The target is a P-II family nitrogen regulator from a Myxococcales bacterium: MVMLVCILKDYRKVEEVLLALVEQGVTGATVVEGRGMGQILGSEVPIFAGMRGLFPGSASDSHVVVSVMEATAARACVDLIDRIAGPLSQPGTGIAFTVPLGRVVGLKPPIE

The starting design is a 93-residue minibinder: MFEEIAKLFKEVAPGASPEIQKGLRRFLRNLKRYIDEGTMNAIKARVHRIRLELLMDDLVAEGVLDEKGVKKFEAQIKALEELEKELREKEAQ

Co-folded model of the target and the binder:
Amino acid sequence: MVMLVCILKDYRKVEEVLLALVEQGVTGATVVEGRGMGQILGSEVPIFAGMRGLFPGSASDSHVVVSVMEATAARACVDLIDRIAGPLSQPGTGIAFTVPLGRVVGLKPPIE
Amino acid sequence: MFEEIAKLFKEVAPGASPEIQKGLRRFLRNLKRYIDEGTMNAIKARVHRIRLELLMDDLVAEGVLDEKGVKKFEAQIKALEELEKELREKEAQ
């Protein structure tokens, strides 16, 4: 079992990623909204105050998708995410990775 | 479209690993559901095109798919790309 983590800058890609996860049989995912380091520095560090017009306010610019699944399913999902939202190697797109898990409770069976 | 993809998958599935066979079945089930329910849209078409590209790459990597098989997959990938474009234009109106 692994935890798949996907951090995206483009909120328009989140729907496509969630659809792809469901079509791979994933039974659930959580999306967490946040702010990236670049947005925080642009809005809250005085040395950047003269550039305030280039960094819009406190709106979320980071979207974290978290889901728990079998390692083999996660590999397919990472490949899909890289194609859907990426290539993730491009600056400003995002990152996807997996974290191995120990004991898991509360996971629903995969969808066929 | 569906019948052509289903026929192609029937030809290649016996030589594929169990994991890829599962991917092929899920693809067909989801595609048929969207068509039958009338819920196909540009996002679904795009996701299906990308899934088909990755399934083809996996089949090539396993040695299941020869050059003729690749051309058949590419034809269906192109058909999904055209469907995506058509739906995107319709949805923008």
């Amino acid at each position: 079992m692994v935890m798949l983590v996907c951090i995206l800058k483009d909120y328009r890609k989140v729907e496509e990623v969630l659809l792809a996860l469901v079509e791979q049989g994933v039974t659930g995912a959580t999306v967490v909204e946040g702010r990236g380091m670049g947005q925080i520095l642009g809005s809250e560090v005085p040395i950047f105050a003269g550039m305030r017009g280039l960094f819009p306010g406190s709106a979320s610019d980071s979207h974290v998708v978290v889901s728990v699944m079998e390692a083999t399913a996660a590999r397919a999902c990472v490949d899909l995410i890289d194609r859907i939202a990426g290539p993730l190697s491009q600056p400003g797109t995002g990152i996807a990775f997996t974290v191995p898990l120990g004991r898991v409770v509360g996971l629903k069976p995969p969808i066929e | 479209m569906f019948e052509e993809i289903a026929k192609l998958f029937k030809e290649v599935a016996p030589g594929a690993s169990p994991e890829i066979q599962k991917g092929l079945r899920r693809f067909l089930r989801n595609l048929k559901r969207y068509i039958d329910e009338g819920t196909m849209n540009a996002i679904k078409a795009r996701v299906h095109r990308i899934r088909l590209e990755l399934l083809m790459d996996d089949l090539v990597a396993e040695g299941v798919l020869d050059e003729k098989g690749v051309k058949k997959f590419e034809a269906q990938i192109k058909a999904l790309e055209e469907l995506e474009k058509e739906l995107r234009e319709k949805e923008a109106q």

The site is mostly helical. On the target, Leu19, Ala20, Leu80 and Ile84 offer a hydrophobic surface, ringed by Lys13, Glu15, Glu16, Glu23, Gln24, Arg75, Asp79 and Arg83, with the tail residues Ile111 and Glu112 alongside. The binder lays helix 3 across this surface, while helix 2 reaches Glu23, Gln24, Arg75 and the tail. Every structure and binding outcome here is computed, and none has been measured. Each variant is compared with the parent sequence, meaning the best design up to that point.

From what the model says, R26Y+K44S likely diminishes binding. In the parent, binder Arg26 hydrogen-bonds to the backbone of target Gln24 and Ile111, and binder Lys44 rests against target Leu19. Tyrosine has fewer hydrogen-bond donors than arginine, and serine is probably too short to cover the leucine. The variant has no reliable docked structure, so either edit could be responsible.

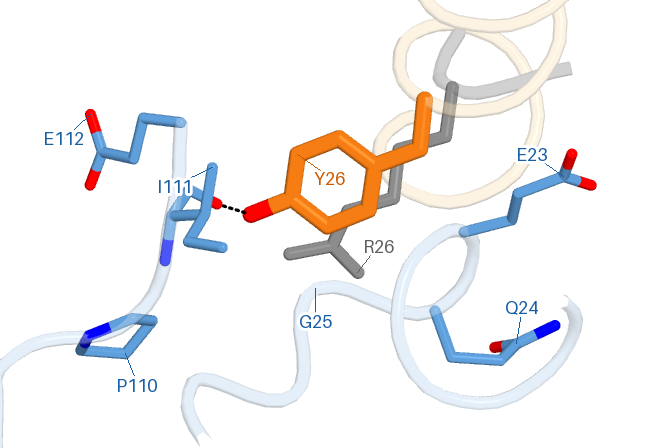
R26Y near target Gln24, Ile111 and Glu112, with the old side chain in gray, the new one in orange and target residues in blue. The close-ups each come from a single predicted structure, whose polar contacts are dashed; the text counts only contacts that most of the models share.

With R29N+R46F, the complex is likely looser than with the parent sequence. Binder Arg29 hydrogen-bonds to the backbone of target Glu112, a link that the shorter asparagine loses. Binder Arg46 forms a salt bridge with target Glu16 and a hydrogen bond to the Ile84 backbone. Phenylalanine touches both residues but can make neither bond, which may outweigh removing a positive charge from beside target Lys13.

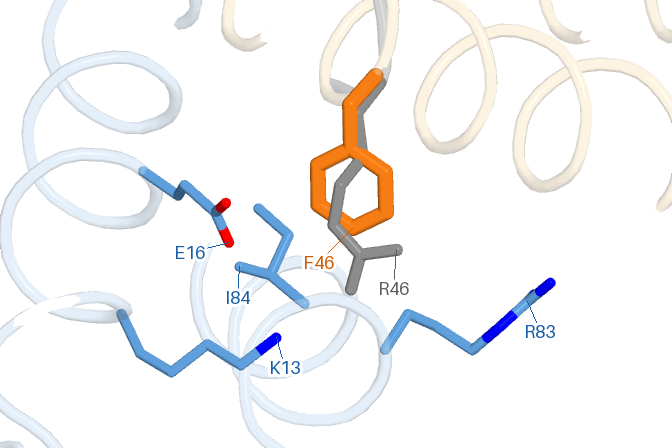
R46F among target Lys13, Glu16, Arg83 and Ile84.

The binder with K22Y+Y34F+L54F should bind the target much less avidly than the parent sequence, and the model cannot place it with confidence. Binder Lys22 only grazes target Glu112 in the parent, so the other edits are the likelier causes. Phe34 lacks the hydroxyl that lets Tyr34 hydrogen-bond to target Glu23, and a rigid ring at 54 may crowd target Asp79, Leu80 and Arg83.

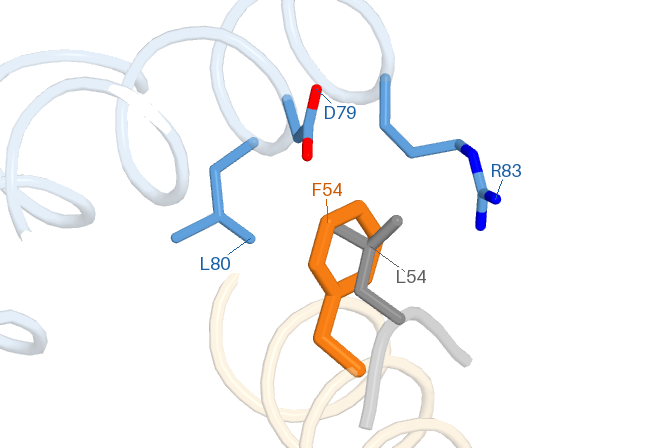
L54F beside target Asp79, Leu80 and Arg83.

For Y34H+E53S+L54N, the predicted binding is greatly weakened relative to the parent sequence. No dependable complex emerges, but the parent's contacts suggest why. Histidine has a shorter reach toward target Glu23, serine gives up binder Glu53's salt bridge with target Arg83, and asparagine puts a polar amide against target Leu80.

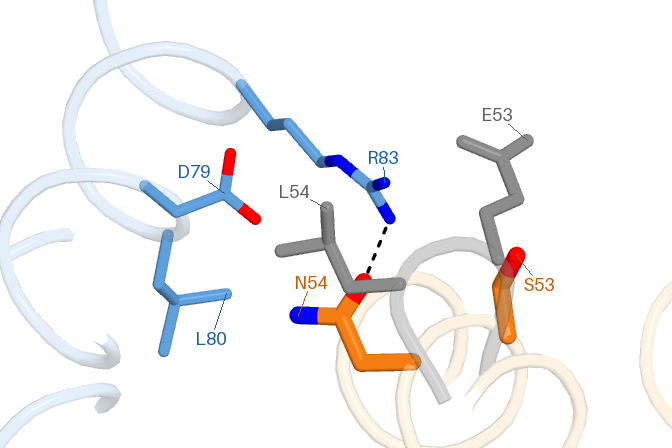
L54N and E53S with target Asp79, Leu80 and Arg83.

The N30K+R46Q variant is thought to leave the binder far less able to bind the target, again with its placement uncertain. Binder Asn30 lies against target Glu23, where lysine might seem a good match, although nearby binder Arg51 already pairs with that carboxylate. Glutamine at 46 can donate hydrogen bonds but has no charge to offer target Glu16. The two effects cannot be separated.

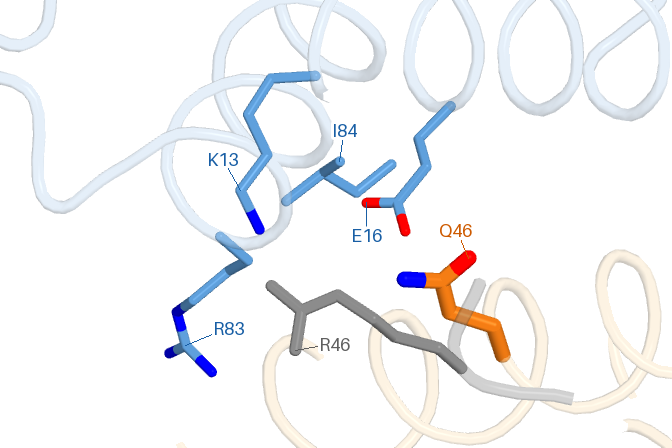
R46Q near target Lys13, Glu16, Arg83 and Ile84.

Y34L+V47T+E53K probably makes a much worse binder, for which the model finds no trustworthy arrangement. Binder Val47 nestles against target Glu16, Leu19 and Ala20, and threonine keeps its shape while bringing a hydroxyl into largely nonpolar surroundings. Leu34 cannot hydrogen-bond to target Glu23, and Lys53 would face target Arg83 with a like charge.

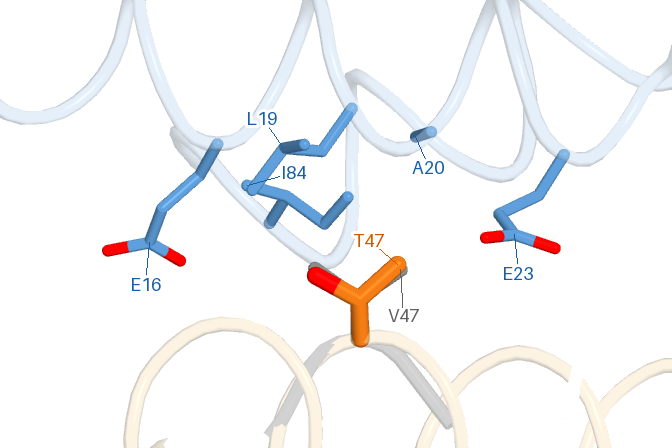
V47T among target Glu16, Leu19, Ala20, Glu23 and Ile84.

According to the model, L54M likely has little effect on binding, so the parent stays. Methionine meets the same target residues as leucine, Asp79, Leu80 and Arg83, as one might expect of a flexible hydrophobic side chain. Elsewhere, binder Tyr34 loses touch with target Glu23 while binder Asn30 gains a hydrogen bond to it, which suggests that this glutamate can trade partners.

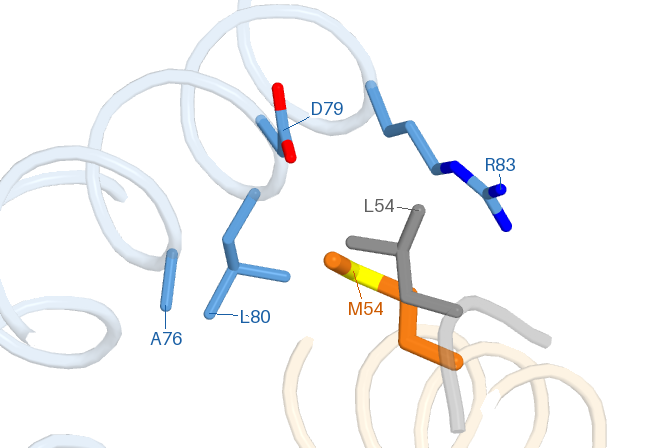
L54M against target Ala76, Asp79, Leu80 and Arg83.

The complex formed with N30I is likely about as tight as with the parent sequence, and the edit is not kept. Isoleucine leans on target Glu23 as asparagine does, so position 30 apparently needs no amide. Binder His48 gains a hydrogen bond to Glu23, while Arg26 loses its bond to the target Gln24 backbone, as it also does with L54M.

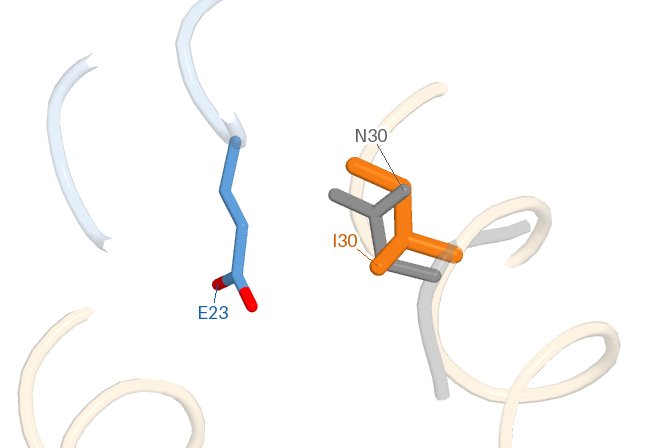
N30I next to target Glu23.

The binder with E89A should bind the target far more avidly than the parent sequence, and it becomes the new parent. Position 89 lies in binder helix 4, and neither side chain makes a lasting contact with the target, so the interface does not explain the gain. Alanine favors helices and may steady the binder's fold, but that is conjecture.

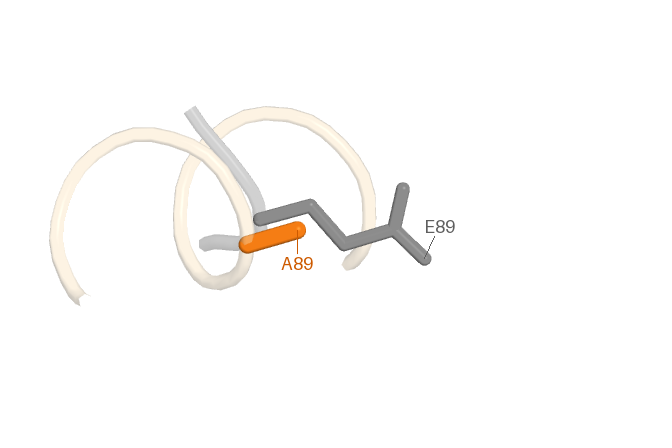
E89A, with no target residue close enough to be drawn.

For I43M+R51T+L54V, the predicted binding is improved, and all three edits pass into the parent sequence. Binder Met43 keeps isoleucine's contacts with target Glu15 and Glu16 and extends to Leu19. Thr51 gives up arginine's salt bridge with target Glu23 and only brushes Gln24 and Leu80, while Val54 retains leucine's neighbors. Better coverage of Leu19 is a plausible benefit, though no edit can be credited alone. The Arg51 salt bridge is evidently dispensable in this combination.

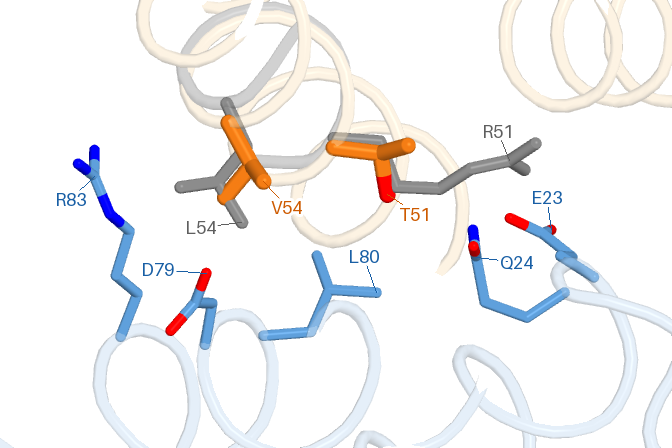
L54V and R51T with target Glu23, Gln24, Asp79, Leu80 and Arg83.

The R26M+R46L variant is thought to leave the binder less able to bind the target. Binder Met26 still touches target Gln24 and Leu46 still touches target Glu16, but the backbone hydrogen bonds of both arginines are gone, along with the Glu16 salt bridge. Nonpolar contact seems a poor substitute at one or both positions.

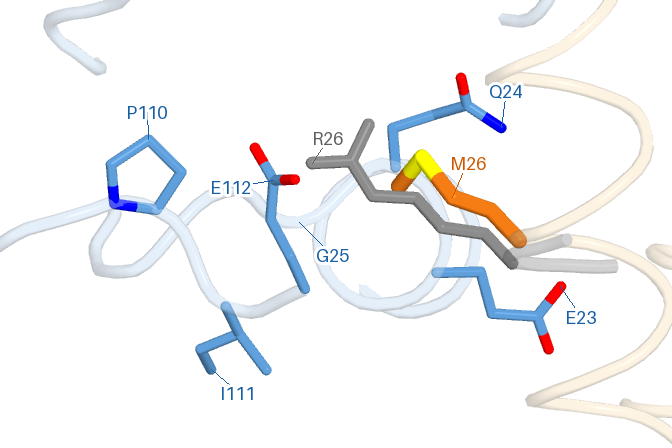
R26M near target Glu23, Gln24, Gly25 and the tail from Pro110 to Glu112.

L55A probably makes a worse binder, although position 55 in helix 3 has no stable target contact before or after. The changes appear elsewhere: binder Met43 slips off target Leu19, Tyr34 sits less closely against Glu23, and Arg26 shifts toward Glu23 and Gly25, losing its bond to the Gln24 backbone. Leu55 may therefore brace the helices that present these side chains.

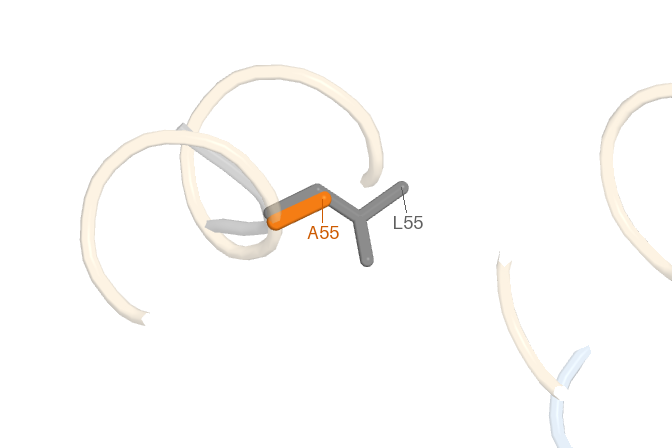
L55A, with no target residue within drawing range.

From what the model says, Y34W+V47A likely diminishes binding sharply, leaving no credible docked structure. Tryptophan is bulkier than binder Tyr34 and carries its hydrogen-bond donor in a different place, which may not suit target Glu23. Alanine at 47 would leave a gap over target Leu19 and Ala20. Either could account for the loss.

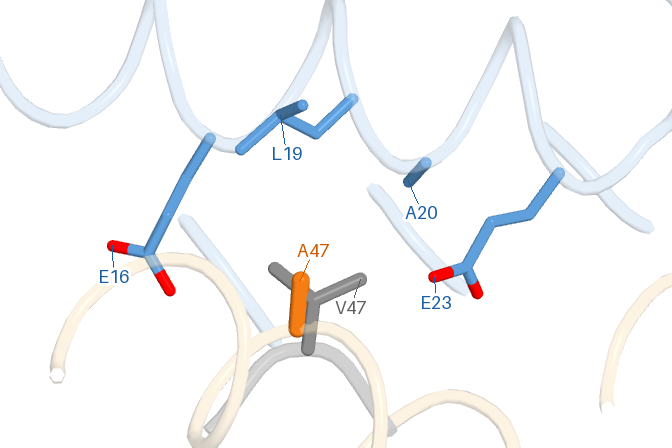
V47A facing target Glu16, Leu19, Ala20 and Glu23.

With R29M+K44R, the complex is likely no different in strength from that of the parent sequence, which is retained. Binder Met29 replaces a hydrogen bond to the target Glu112 backbone with simple contact, and Arg44 lies along target Leu19 as lysine does. Unless the edits offset each other, that hydrogen bond matters little, which points toward position 46 in the earlier R29N+R46F result.

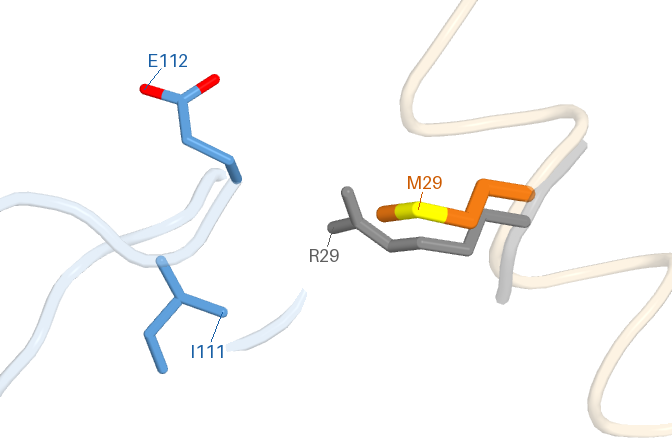
R29M beside target Ile111 and Glu112.

The binder with H48S+K72E should bind the target more avidly than the parent sequence, and both edits are carried forward. Position 48 only skims target Glu23 as either histidine or serine, and position 72, in binder helix 4, makes no persistent target contact. These contacts do not account for the improvement.

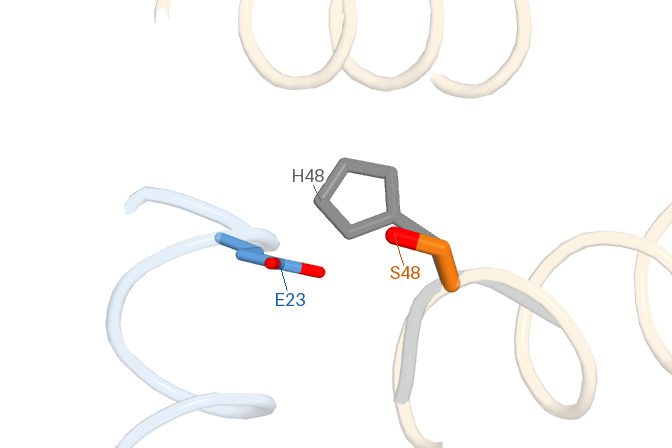
H48S near target Glu23.

For R26I, the predicted binding is weakened relative to the parent sequence. Isoleucine hardly reaches target Glu23 and Gln24 and cannot make arginine's hydrogen bonds to the Gln24 and Ile111 backbones. Binder Arg29 also loses its bond to target Glu112, and binder Asp58 loses a salt bridge it has by now formed with target Arg75. This single edit isolates Arg26, whose length and donors seem to tie the target's helix and tail to the binder.

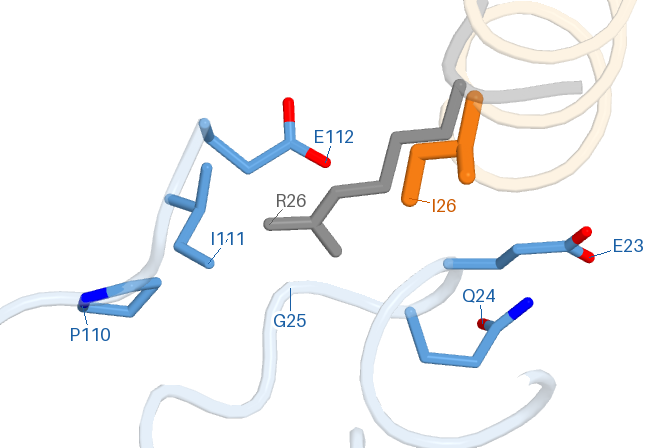
R26I with target Glu23, Gln24, Gly25, Pro110, Ile111 and Glu112.

The E19K+K44E+D57H variant is thought to leave the binder far less able to bind the target. Binder Lys19 turns a salt bridge with target Arg75 into a meeting of like charges, and binder Asp58 loses its bridge to that arginine too. His57 keeps a hydrogen bond to target Arg83 without aspartate's charge pairing, while Glu44 still contacts target Leu19. Poorer charge matching at the two arginines is the likeliest explanation.

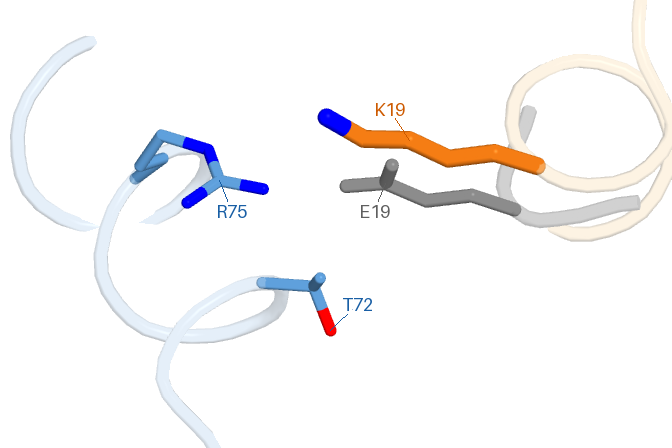
E19K near target Thr72 and Arg75.

The best design overall carries I43M+H48S+R51T+L54V+K72E+E89A. It has a confidently modelled interface and is predicted to bind far better than the starting design: MFEEIAKLFKEVAPGASPEIQKGLRRFLRNLKRYIDEGTMNAMKARVSRITLEVLMDDLVAEGVLDEKGVKEFEAQIKALEELEKELRAKEAQ

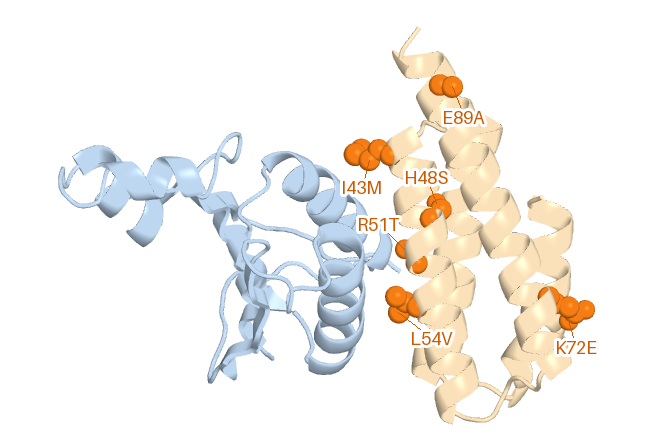
The final complex, with the target in pale blue, the binder in pale orange and side chains that differ from the start as orange spheres.

For this target, the predictions favor a hydrophobic center on binder helix 3: Met43 and Val47 over target Leu19 and its neighbors, Ile50 against Ile84, and an aliphatic residue at 54 against Leu80. Valine, leucine and methionine all serve at 54, while variants with aromatic or polar residues there, or a smaller or more polar residue at 47, fare badly, always alongside other edits. A long side chain at 44 covers Leu19, and threonine can suffice at 51.

Around that center, the predictions favor matched polar groups. Binder Arg26, the best-supported case, bonds to the target backbone at Gln24 and Ile111, and Arg46 pairs with Glu16. Acidic residues at 19 and 58 face target Arg75, and those at 53 and 57 face Arg83. Tyr34 is worth keeping opposite Glu23, since every variant replacing it scores far worse, though none tests it alone. Positions 29 and 30 appear more tolerant. Away from direct contact, the model prefers Leu55 and Ala89. The changes to avoid are nonpolar replacements for Arg26 or Arg46, positive charges facing the target's arginines, and trimming Leu55 to alanine.